Target (Gliding motility lipoprotein GldH, from Bacteroidota): MTITTNRKKEIKRNVANSINQKKMKNKIGIITLIFTSILLFSCDRNKVYEEYITIEDNMWKSDNIVKFEFEIEDTSSLHNVYINIRHASLYQFNNLWMFVTSSAPNGTKNIDTVECVLVDNENRWIGDGLGDICDVQIPWKTNVRFNHQGIYRVQFEQAMRIEELPGIMDLGLRVEKASSK
Starting binder design: MDPKETQKAIAAVREFVQEEKGNLGDEELREAALEFMYEYLEDNGFGADAERNEPVIRWLIDQLIKE

Folding the sequences together gives this model.
Amino acid sequence: MTITTNRKKEIKRNVANSINQKKMKNKIGIITLIFTSILLFSCDRNKVYEEYITIEDNMWKSDNIVKFEFEIEDTSSLHNVYINIRHASLYQFNNLWMFVTSSAPNGTKNIDTVECVLVDNENRWIGDGLGDICDVQIPWKTNVRFNHQGIYRVQFEQAMRIEELPGIMDLGLRVEKASSK
Amino acid sequence: MDPKETQKAIAAVREFVQEEKGNLGDEELREAALEFMYEYLEDNGFGADAERNEPVIRWLIDQLIKE
Repeated sequence: MTITTNRKKEIKRNVANSINQKKMKNKIGIITLIFTSILLFSCDRNKVYEEYITIEDNMWKSDNIVKFEFEIEDTSSLHNVYINIRHASLYQFNNLWMFVTSSAPNGTKNIDTVECVLVDNENRWIGDGLGDICDVQIPWKTNVRFNHQGIYRVQFEQAMRIEELPGIMDLGLRVEKASSK
Repeated sequence: MDPKETQKAIAAVREFVQEEKGNLGDEELREAALEFMYEYLEDNGFGADAERNEPVIRWLIDQLIKE
């Protein structure tokens, strides 16, 4: 009688433990599936290219041509191209003039003179900063198509007429598909 | 640090350099101005700006000494 009563209690405990462990496995499986799904949807879906080049000693020399290269396969979608600038809060100018040379796969070249405005009308940095770094994204070409498949090249040359321009930390190029509606 | 705070820092270092030009040789002045700039930035809550941008600060001080 005593052995039978203790065995029933042990069986009920073992069954309860088995159910709880199965519920925990199912919850972990569901949570894992949800996290995996979130990771897949949080990718930068529109990015075609984004690279930064660090400027040595935060001094952009006039002979330092900063070069980017990217491949385009999609000639039908609209794209946006941005000049990205990370500059010191100690940067002394309100702007950054640069020559931007672009080369298409068919050999077509274009040179733009671009004014990157860094300060707003209230004398505040336009860029987002964490402490001593201001990160600015300048639209250069918006809602444009690339008419040729292949390798495109973009070069930045500072046009501030200063042999060593202090306070430029990184220069970047971003190419993304434009949002469609 | 916004552009107004940058200009205030530069003005403070310029005043220090002008006051000490006759009192210090160029190398002593450069190091004293560097220490002054670091202390100024730290005291005004911009210590991180100083550490990351030492080459820019040294360039700036060299320009101010040449004035």

Every structure and every outcome described here is computed; none of it has been measured in a laboratory.

## Round 1: D49N

Asp49 sits on the binder's third helix. Its side chain hydrogen-bonds to the backbone of the target's Asp132 and rests against that residue, which brings two negative charges close together. What does the swap D49N do?

Prediction: the modelled interaction is about as strong as before, so the working design stays as it is. The new Asn49 still rests against the target's Asp132, but the hydrogen bond is gone. Asn is close to Asp in size and carries no charge, so a plausible reading is that relief from the like charges offsets the lost bond.

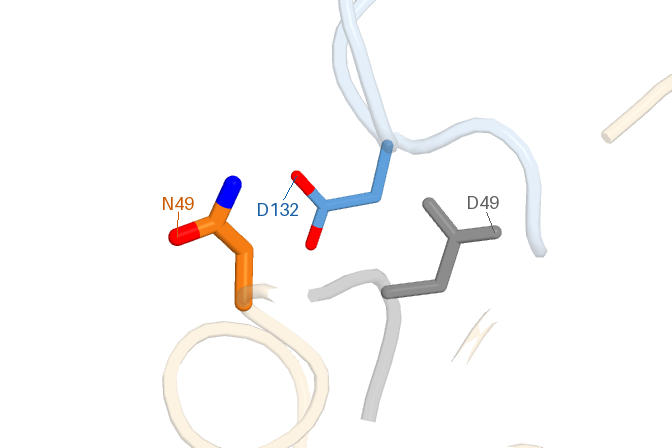
D49N on the binder, with the old side chain in gray, the new one in orange and the target's Asp132 in blue. Throughout, dashed lines are the polar contacts of just the one model drawn; the description keeps to bonds found in a majority of the models.

## Round 2: P3L

Pro3 opens the binder's first helix and lies against the target's Val119, Asn123, Arg124 and Trp125. How does the swap P3L compare?

Prediction: it performs on a par with the working design in silico, and Pro3 is kept. Leu3 keeps its contacts with the target's Val119 and Trp125, gives up Asn123 and Arg124, and reaches Gln92, Phe93 and Asn94 instead. Both side chains are nonpolar, and it seems that one set of contacts is simply traded for another of similar worth.

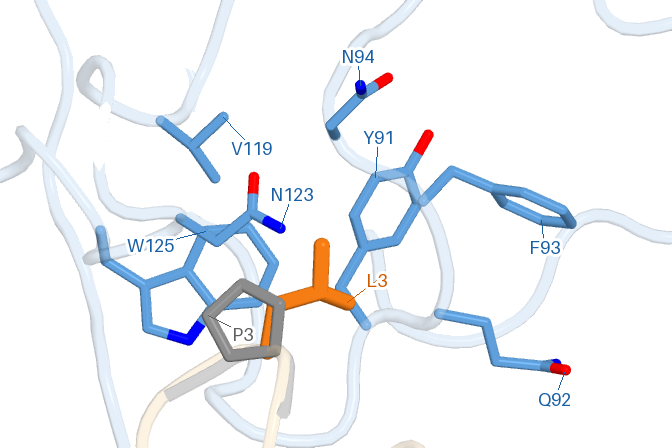
P3L on the binder, shown near the target's Gln92, Phe93, Asn94, Val119 and Trp125.

## Round 3: Q7T

One turn further along the first helix, the binder's Gln7 only grazes the target's Gln92. What follows from the swap Q7T?

Prediction: affinity is essentially unchanged, and the working design keeps Gln7. The shorter Thr7 makes no lasting contact with the target. Since the original side chain contributes so little here, there is probably not much to lose.

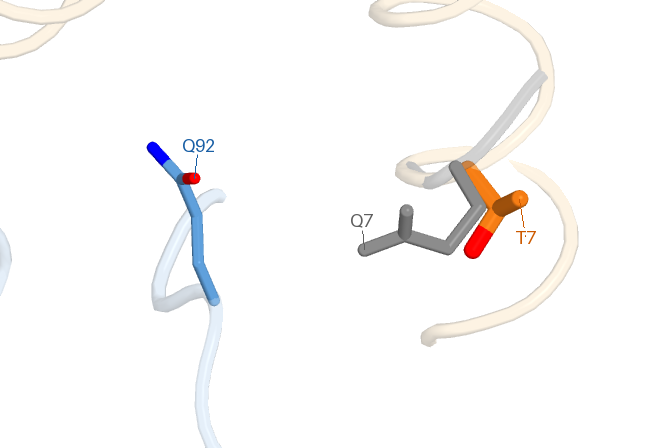
Q7T on the binder, shown with the target's Gln92.

## Round 4: M1Q and I10R

Two swaps arrive together. The binder's Met1, in the loop before the first helix, lies against the target's Leu90, and its backbone hydrogen-bonds to Trp125. Ile10, on the first helix, rests against the target's Gln92. What happens when M1Q and I10R are made at once?

Prediction: the double swap is expected to bind more weakly, and neither change is carried forward. The model cannot settle on a position for either new side chain. Both swaps replace a nonpolar side chain with a polar one, which may cost packing, but the round cannot say which of them does the harm.

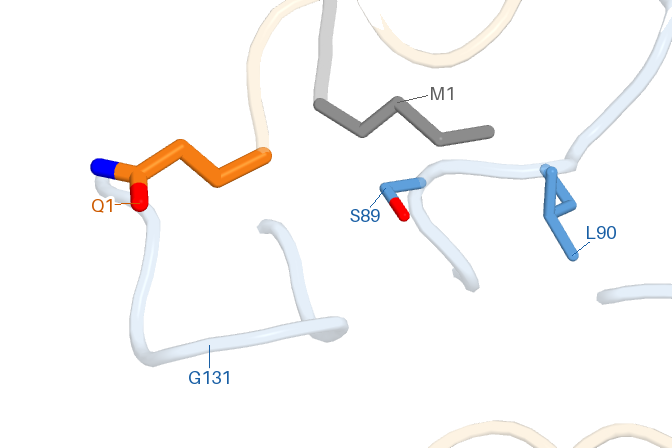
M1Q on the binder, shown near the target's Ser89, Leu90 and Gly131.

## Round 5: D49K

Asp49 returns, still hydrogen-bonded to the backbone of the target's Asp132 and close to its negative charge. What if the binder's own charge is reversed, with D49K?

Prediction: the swap underperforms the working design in silico, so Asp49 remains. Lys49 rests against the target's Gly131 and Asp132. Elsewhere, the binder's Pro3 loses Val119, Arg52 loses Met169 and Pro55 loses Asp57. A positive charge beside Asp132 might be expected to help, so charge does not explain this result; the contacts lost nearby and further off are consistent with it but do not prove a cause.

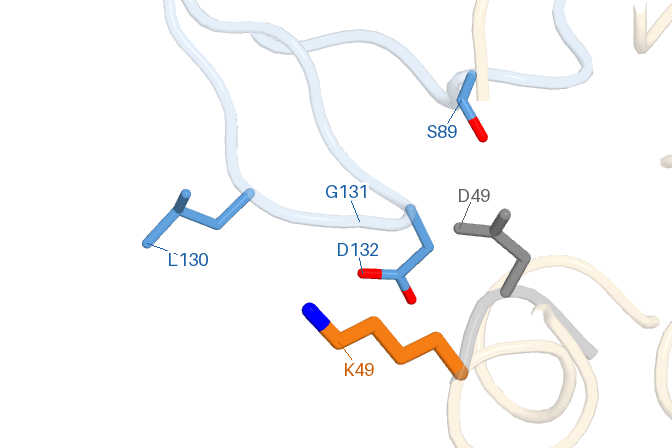
D49K on the binder, shown near the target's Ser89, Leu130, Gly131 and Asp132.

## Round 6: M1W

Met1 is now changed alone. It rests against the target's Leu90 while its backbone hydrogen-bonds to Trp125. Does the much larger aromatic side chain of M1W alter the balance?

Prediction: hardly at all; the two versions rank about level, and Met1 stays in the working design. Trp1 lies against the target's Ser89 and Leu90, and the binder's Phe46 gains contact with Ser89, Leu90 and Asp132. The hydrogen bond to Trp125 disappears. The added contact surface may be paying for that loss and no more.

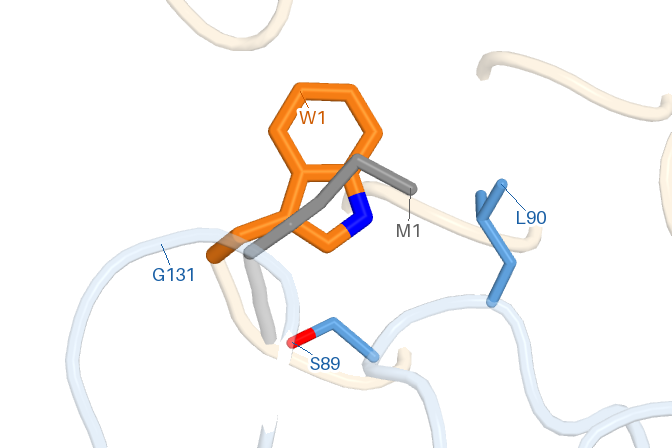
M1W on the binder, shown near the target's Ser89, Leu90 and Gly131.

## Round 7: R52K

Arg52, on the binder's third helix, forms a salt bridge with the target's Asp132 and lies along Ile133 and Met169. Its backbone also hydrogen-bonds to the target's Asn58. Is another positive side chain, as in R52K, an equal replacement?

Prediction: no, the modelled interaction gets weaker, and Arg52 is retained. Lys52 still rests against the target's Asp132, but the salt bridge, the hydrogen bond to Asn58 and the contacts with Ile133 and Met169 are all missing. The binder's Pro55 also loses Asp57. Positive charge alone appears not to be enough; the larger Arg side chain seems to hold more of this surface.

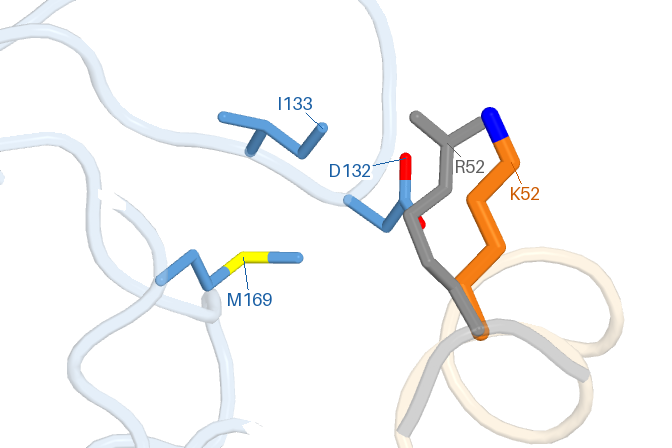
R52K on the binder, shown near the target's Asp132, Ile133 and Met169.

## Round 8: P3Y

Back at the start of the first helix, Pro3 touches the target's Val119, Asn123, Arg124 and Trp125. What does an aromatic side chain bring here, with P3Y?

Prediction: the swap is predicted to bind far more tightly, and Tyr3 joins the working design. It lies against the target's Asn94, Val119, Asn123 and Trp125. Next to it, the binder's Asp2 now rests against Arg124 and its side chain hydrogen-bonds to the backbone of Trp125. Trp59 gains Gln92, while Pro55 loses Asp57. A broad aromatic ring probably suits this mixed surface better than the smaller Pro, and the new Asp2 contacts may add to the effect.

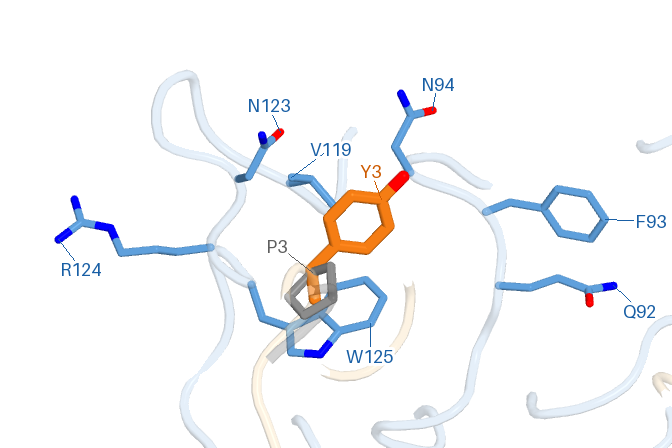
P3Y on the binder, shown near the target's Asn94, Val119, Asn123, Arg124 and Trp125.

## Round 9: Q7N and V56E

In the working design, the side chain of the binder's Gln7 hydrogen-bonds to the backbone of the target's Gln92. Val56, on the third helix, lies against the target's Leu90 and Pro166. What happens when Q7N and V56E are made together?

Prediction: affinity is much lower, and both positions revert. Asn7 has no lasting target contact. Glu56 stays against Pro166 and adds Gly167, with hydrogen bonds to Gln92 through its own backbone and to the backbone of Gly167 through its side chain, but it leaves Leu90. The binder's Trp59 also loses Met59. Placing a charge where Val met nonpolar side chains is a likely cost, though the two swaps cannot be separated.

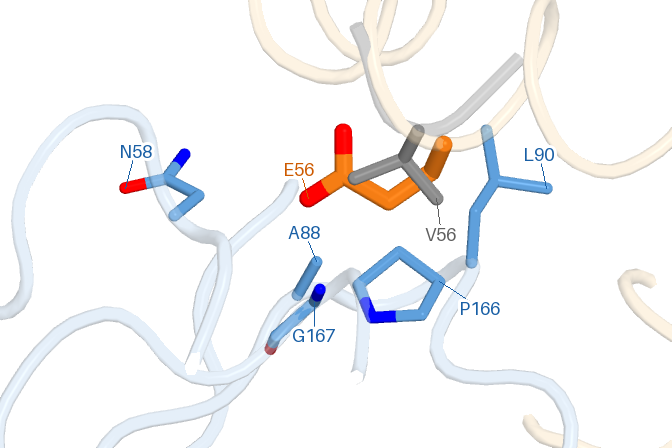
V56E on the binder, shown near the target's Asn58, Leu90, Pro166 and Gly167.

## Round 10: P55Y

The binder's Pro55, on the third helix, has only slight contact with the target's Asp57. Can P55Y make more of the position?

Prediction: it makes more contacts, yet the predicted affinity stays about the same and Pro55 is kept. Tyr55 hydrogen-bonds to the target's Asn58 and lies against Asn58, Met59, Pro166 and Gly167. Meanwhile the binder's Trp59 loses its contact with Met59. The larger side chain may partly be taking over surface that Trp59 already used.

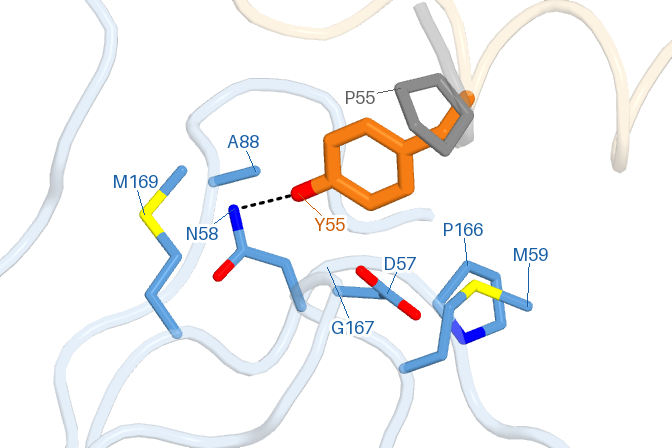
P55Y on the binder, shown near the target's Asp57, Asn58, Met59, Pro166 and Gly167.

## Round 11: D2Y

Asp2, in the binder's opening loop, rests against the target's Arg124, and its side chain hydrogen-bonds to the backbone of Trp125. An aromatic ring is already in place next door at Tyr3. What does a second one do, through D2Y?

Prediction: it is expected to bind far more weakly, so Asp2 stays. Tyr2 only skims the target's Asn123 and Trp125, and both the contact with Arg124 and the hydrogen bond are gone. Losing a negative charge beside a positive Arg is a reasonable explanation.

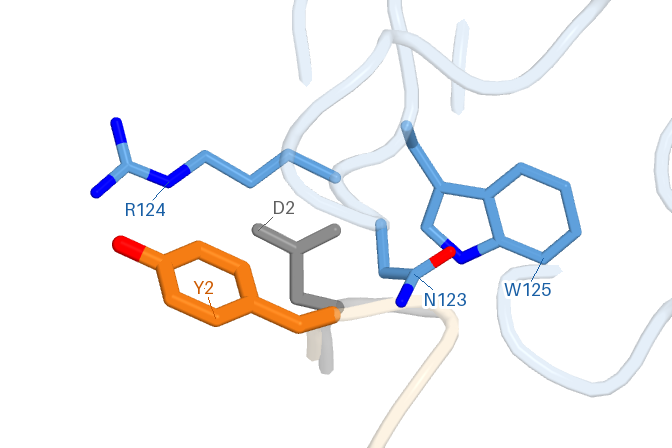
D2Y on the binder, shown near the target's Asn123, Arg124 and Trp125.

## Round 12: T6I and R52F

The side chain of the binder's Thr6 hydrogen-bonds to the backbone of the target's Ser89 and rests against Leu90. Arg52 keeps its salt bridge with Asp132. What if both become nonpolar, with T6I and R52F?

Prediction: the pair underperforms in silico, and neither swap is adopted. Ile6 still meets the target's Leu90 but has no hydrogen bond. Phe52 lies against Asp132, Ile133 and Met169 without a salt bridge. The binder's Tyr3 gains Phe93, and Lys4 gains Asn123 and a hydrogen bond to the backbone of Glu122. Those additions apparently do not repay the lost polar links, and the blame cannot be divided between the two swaps.

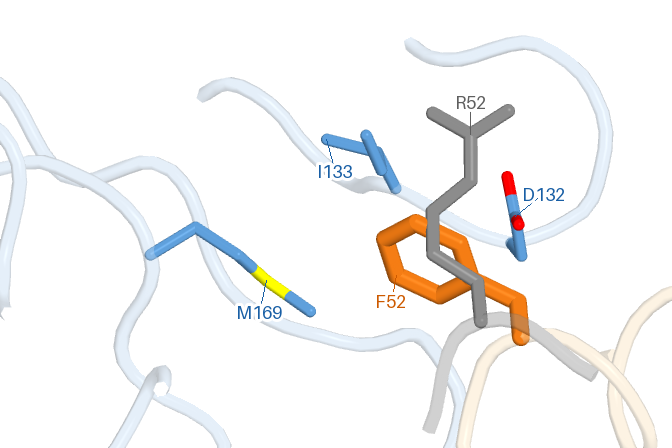
R52F on the binder, shown near the target's Asp132, Ile133 and Met169.

## Round 13: M1D and D2E

The binder's Met1 rests against the target's Leu90, with backbone hydrogen bonds to Trp125 and Gly131. Asp2 touches Arg124 and hydrogen-bonds to the backbone of Trp125. Does the opening loop tolerate M1D and D2E together?

Prediction: the modelled interaction becomes far weaker, and the loop is left unchanged. Asp1 now lies against the target's Arg124, while Glu2 makes only slight contact with Ser89, Trp125, Gly131 and Cys134. The binder's Tyr3 loses Asn94, Gln7 loses its hydrogen bond to Gln92, and Asn53 exchanges its contact with Leu90 for a hydrogen bond to Asn58. Lys4 gains Asn123. Glu is longer than Asp and may not fit the same spot, but M1D could be equally responsible.

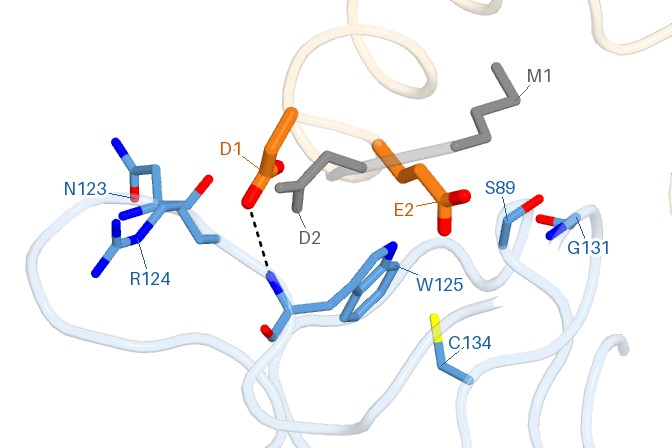
M1D and D2E on the binder, shown near the target's Ser89, Asn123, Arg124, Trp125, Gly131 and Cys134.

## Round 14: Y3Q

Tyr3 of the binder lies against the target's Asn94, Val119, Asn123 and Trp125. Can a polar side chain without a ring do the same work, as in Y3Q?

Prediction: affinity is much lower, and the working design keeps Tyr3. The model gives Gln3 no dependable position. Gln lacks the aromatic surface of Tyr, which is probably what the target's Val119 and Trp125 favor here.

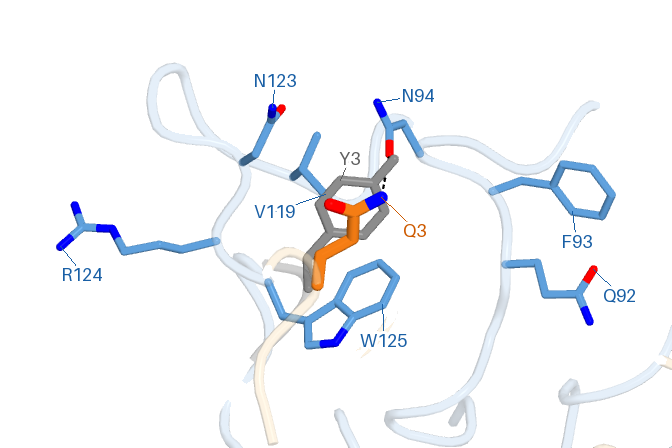
Y3Q on the binder, shown near the target's Asn94, Val119, Asn123 and Trp125.

## Round 15: D2L

Asp2 is still beside the target's Arg124 and hydrogen-bonded to the backbone of Trp125. What does a nonpolar side chain do there, with D2L?

Prediction: it is predicted to bind far more weakly, and Asp2 is retained. Leu2 has only passing contact with the target's Trp125. The binder's Tyr3 shifts its contacts, gaining Arg124 and losing Asn94; Gln7 loses its hydrogen bond to Gln92, and Asn53 loses Leu90. Leu can offer neither charge nor a side-chain hydrogen bond, which likely matters next to Arg124.

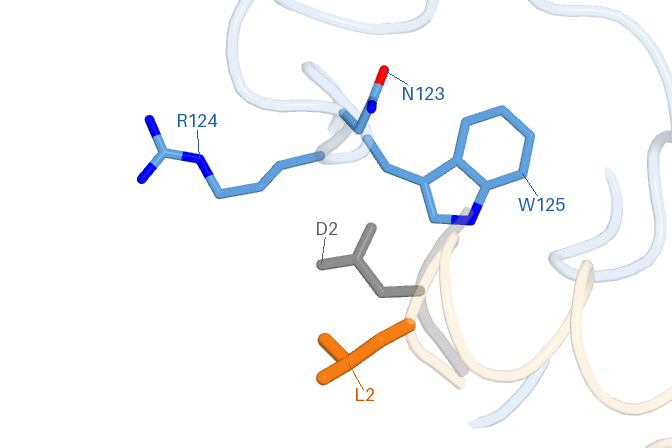
D2L on the binder, shown near the target's Asn123, Arg124 and Trp125.

## Round 16: D49E and N53F

On the third helix, the binder's Asp49 now hydrogen-bonds to the target's Ser89 and rests against Asp132, and Asn53 lies against Leu90. What comes of D49E and N53F together?

Prediction: the pair outperforms the working design in silico, and both swaps are carried forward. Phe53 lies against the target's Ala88, Leu90, Asp132 and Met169. Glu49 touches Leu90 and Asp132 but gives up the hydrogen bond to Ser89, and Arg52 has less contact with Asp132. The large nonpolar ring of Phe53 among Ala88, Leu90 and Met169 is a likely contributor, though neither swap is tested alone.

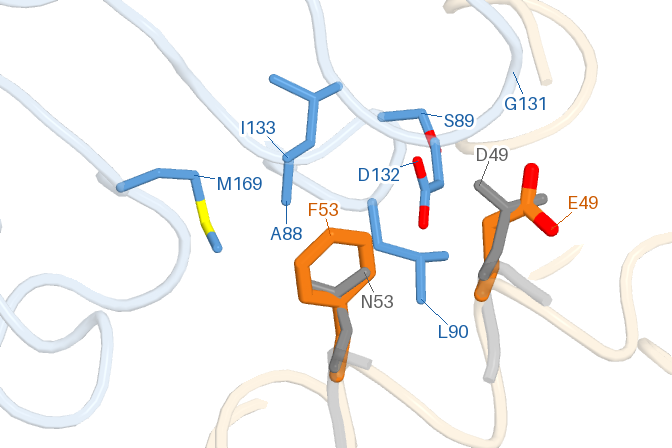
D49E and N53F on the binder, shown near the target's Ala88, Ser89, Leu90, Asp132 and Met169.

## Round 17: K4L and L34V

The binder's Lys4, on the first helix, just brushes the target's Glu122 and Asn123. Leu34, on the second helix, has no lasting target contact. Do K4L and L34V change anything?

Prediction: very little; the two designs rank about equal, and the working design stands. Leu4 barely meets the target's Asn123, and Val34 remains out of contact. The binder's Met1 gains Ser89, and Glu49 gains a hydrogen bond to it. Both swaps fall where the binder hardly engages the target, which probably explains the small effect.

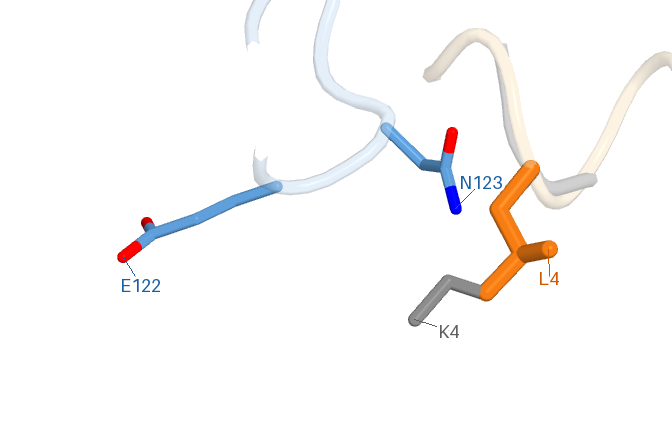
K4L on the binder, shown near the target's Glu122 and Asn123.

## The overall best

The best design overall is the one from round 16, which carries P3Y, D49E and N53F. Its modelled interaction is far stronger than that of the starting design.

Final binder design: MDYKETQKAIAAVREFVQEEKGNLGDEELREAALEFMYEYLEDNGFGAEAERFEPVIRWLIDQLIKE

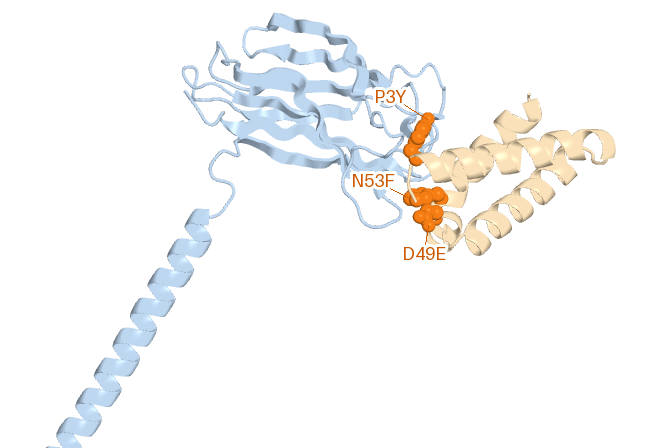
The whole final complex, with the target in pale blue, the binder in pale orange and the side chains that differ from the start as orange spheres.

## What does this target want from a binder?

The predictions favor an aromatic side chain at binder position 3, against the target's Val119, Asn123 and Trp125. Tyr is far ahead of Pro there, Leu only matches Pro, and Gln is far behind Tyr. Beside it, position 2 favors Asp, next to the target's Arg124. Tyr and Leu both fare much worse, and Glu does too, though only alongside a change at Met1.

On the third helix, position 52 favors Arg, which pairs with the target's Asp132; Lys is weaker, and so is Phe when combined with T6I. Position 53 probably benefits from a large nonpolar side chain against Ala88, Leu90 and Met169, but Phe53 is only seen together with Glu49. Position 49 accepts Asn in place of Asp and does poorly with Lys. Val56 seems best left nonpolar, with the caution that V56E is only tried alongside Q7N. Trp59 makes many contacts in the final model, including Met59, Ile162 and Pro166, but is never varied.

Some positions are forgiving: M1W, Q7T and P55Y each leave the prediction about level in the design where they are tried. What to avoid, then, is losing the ring at position 3, the Asp at position 2 or the Arg at position 52, and assuming that more contacts, or an opposite charge near Asp132, will bring a stronger prediction.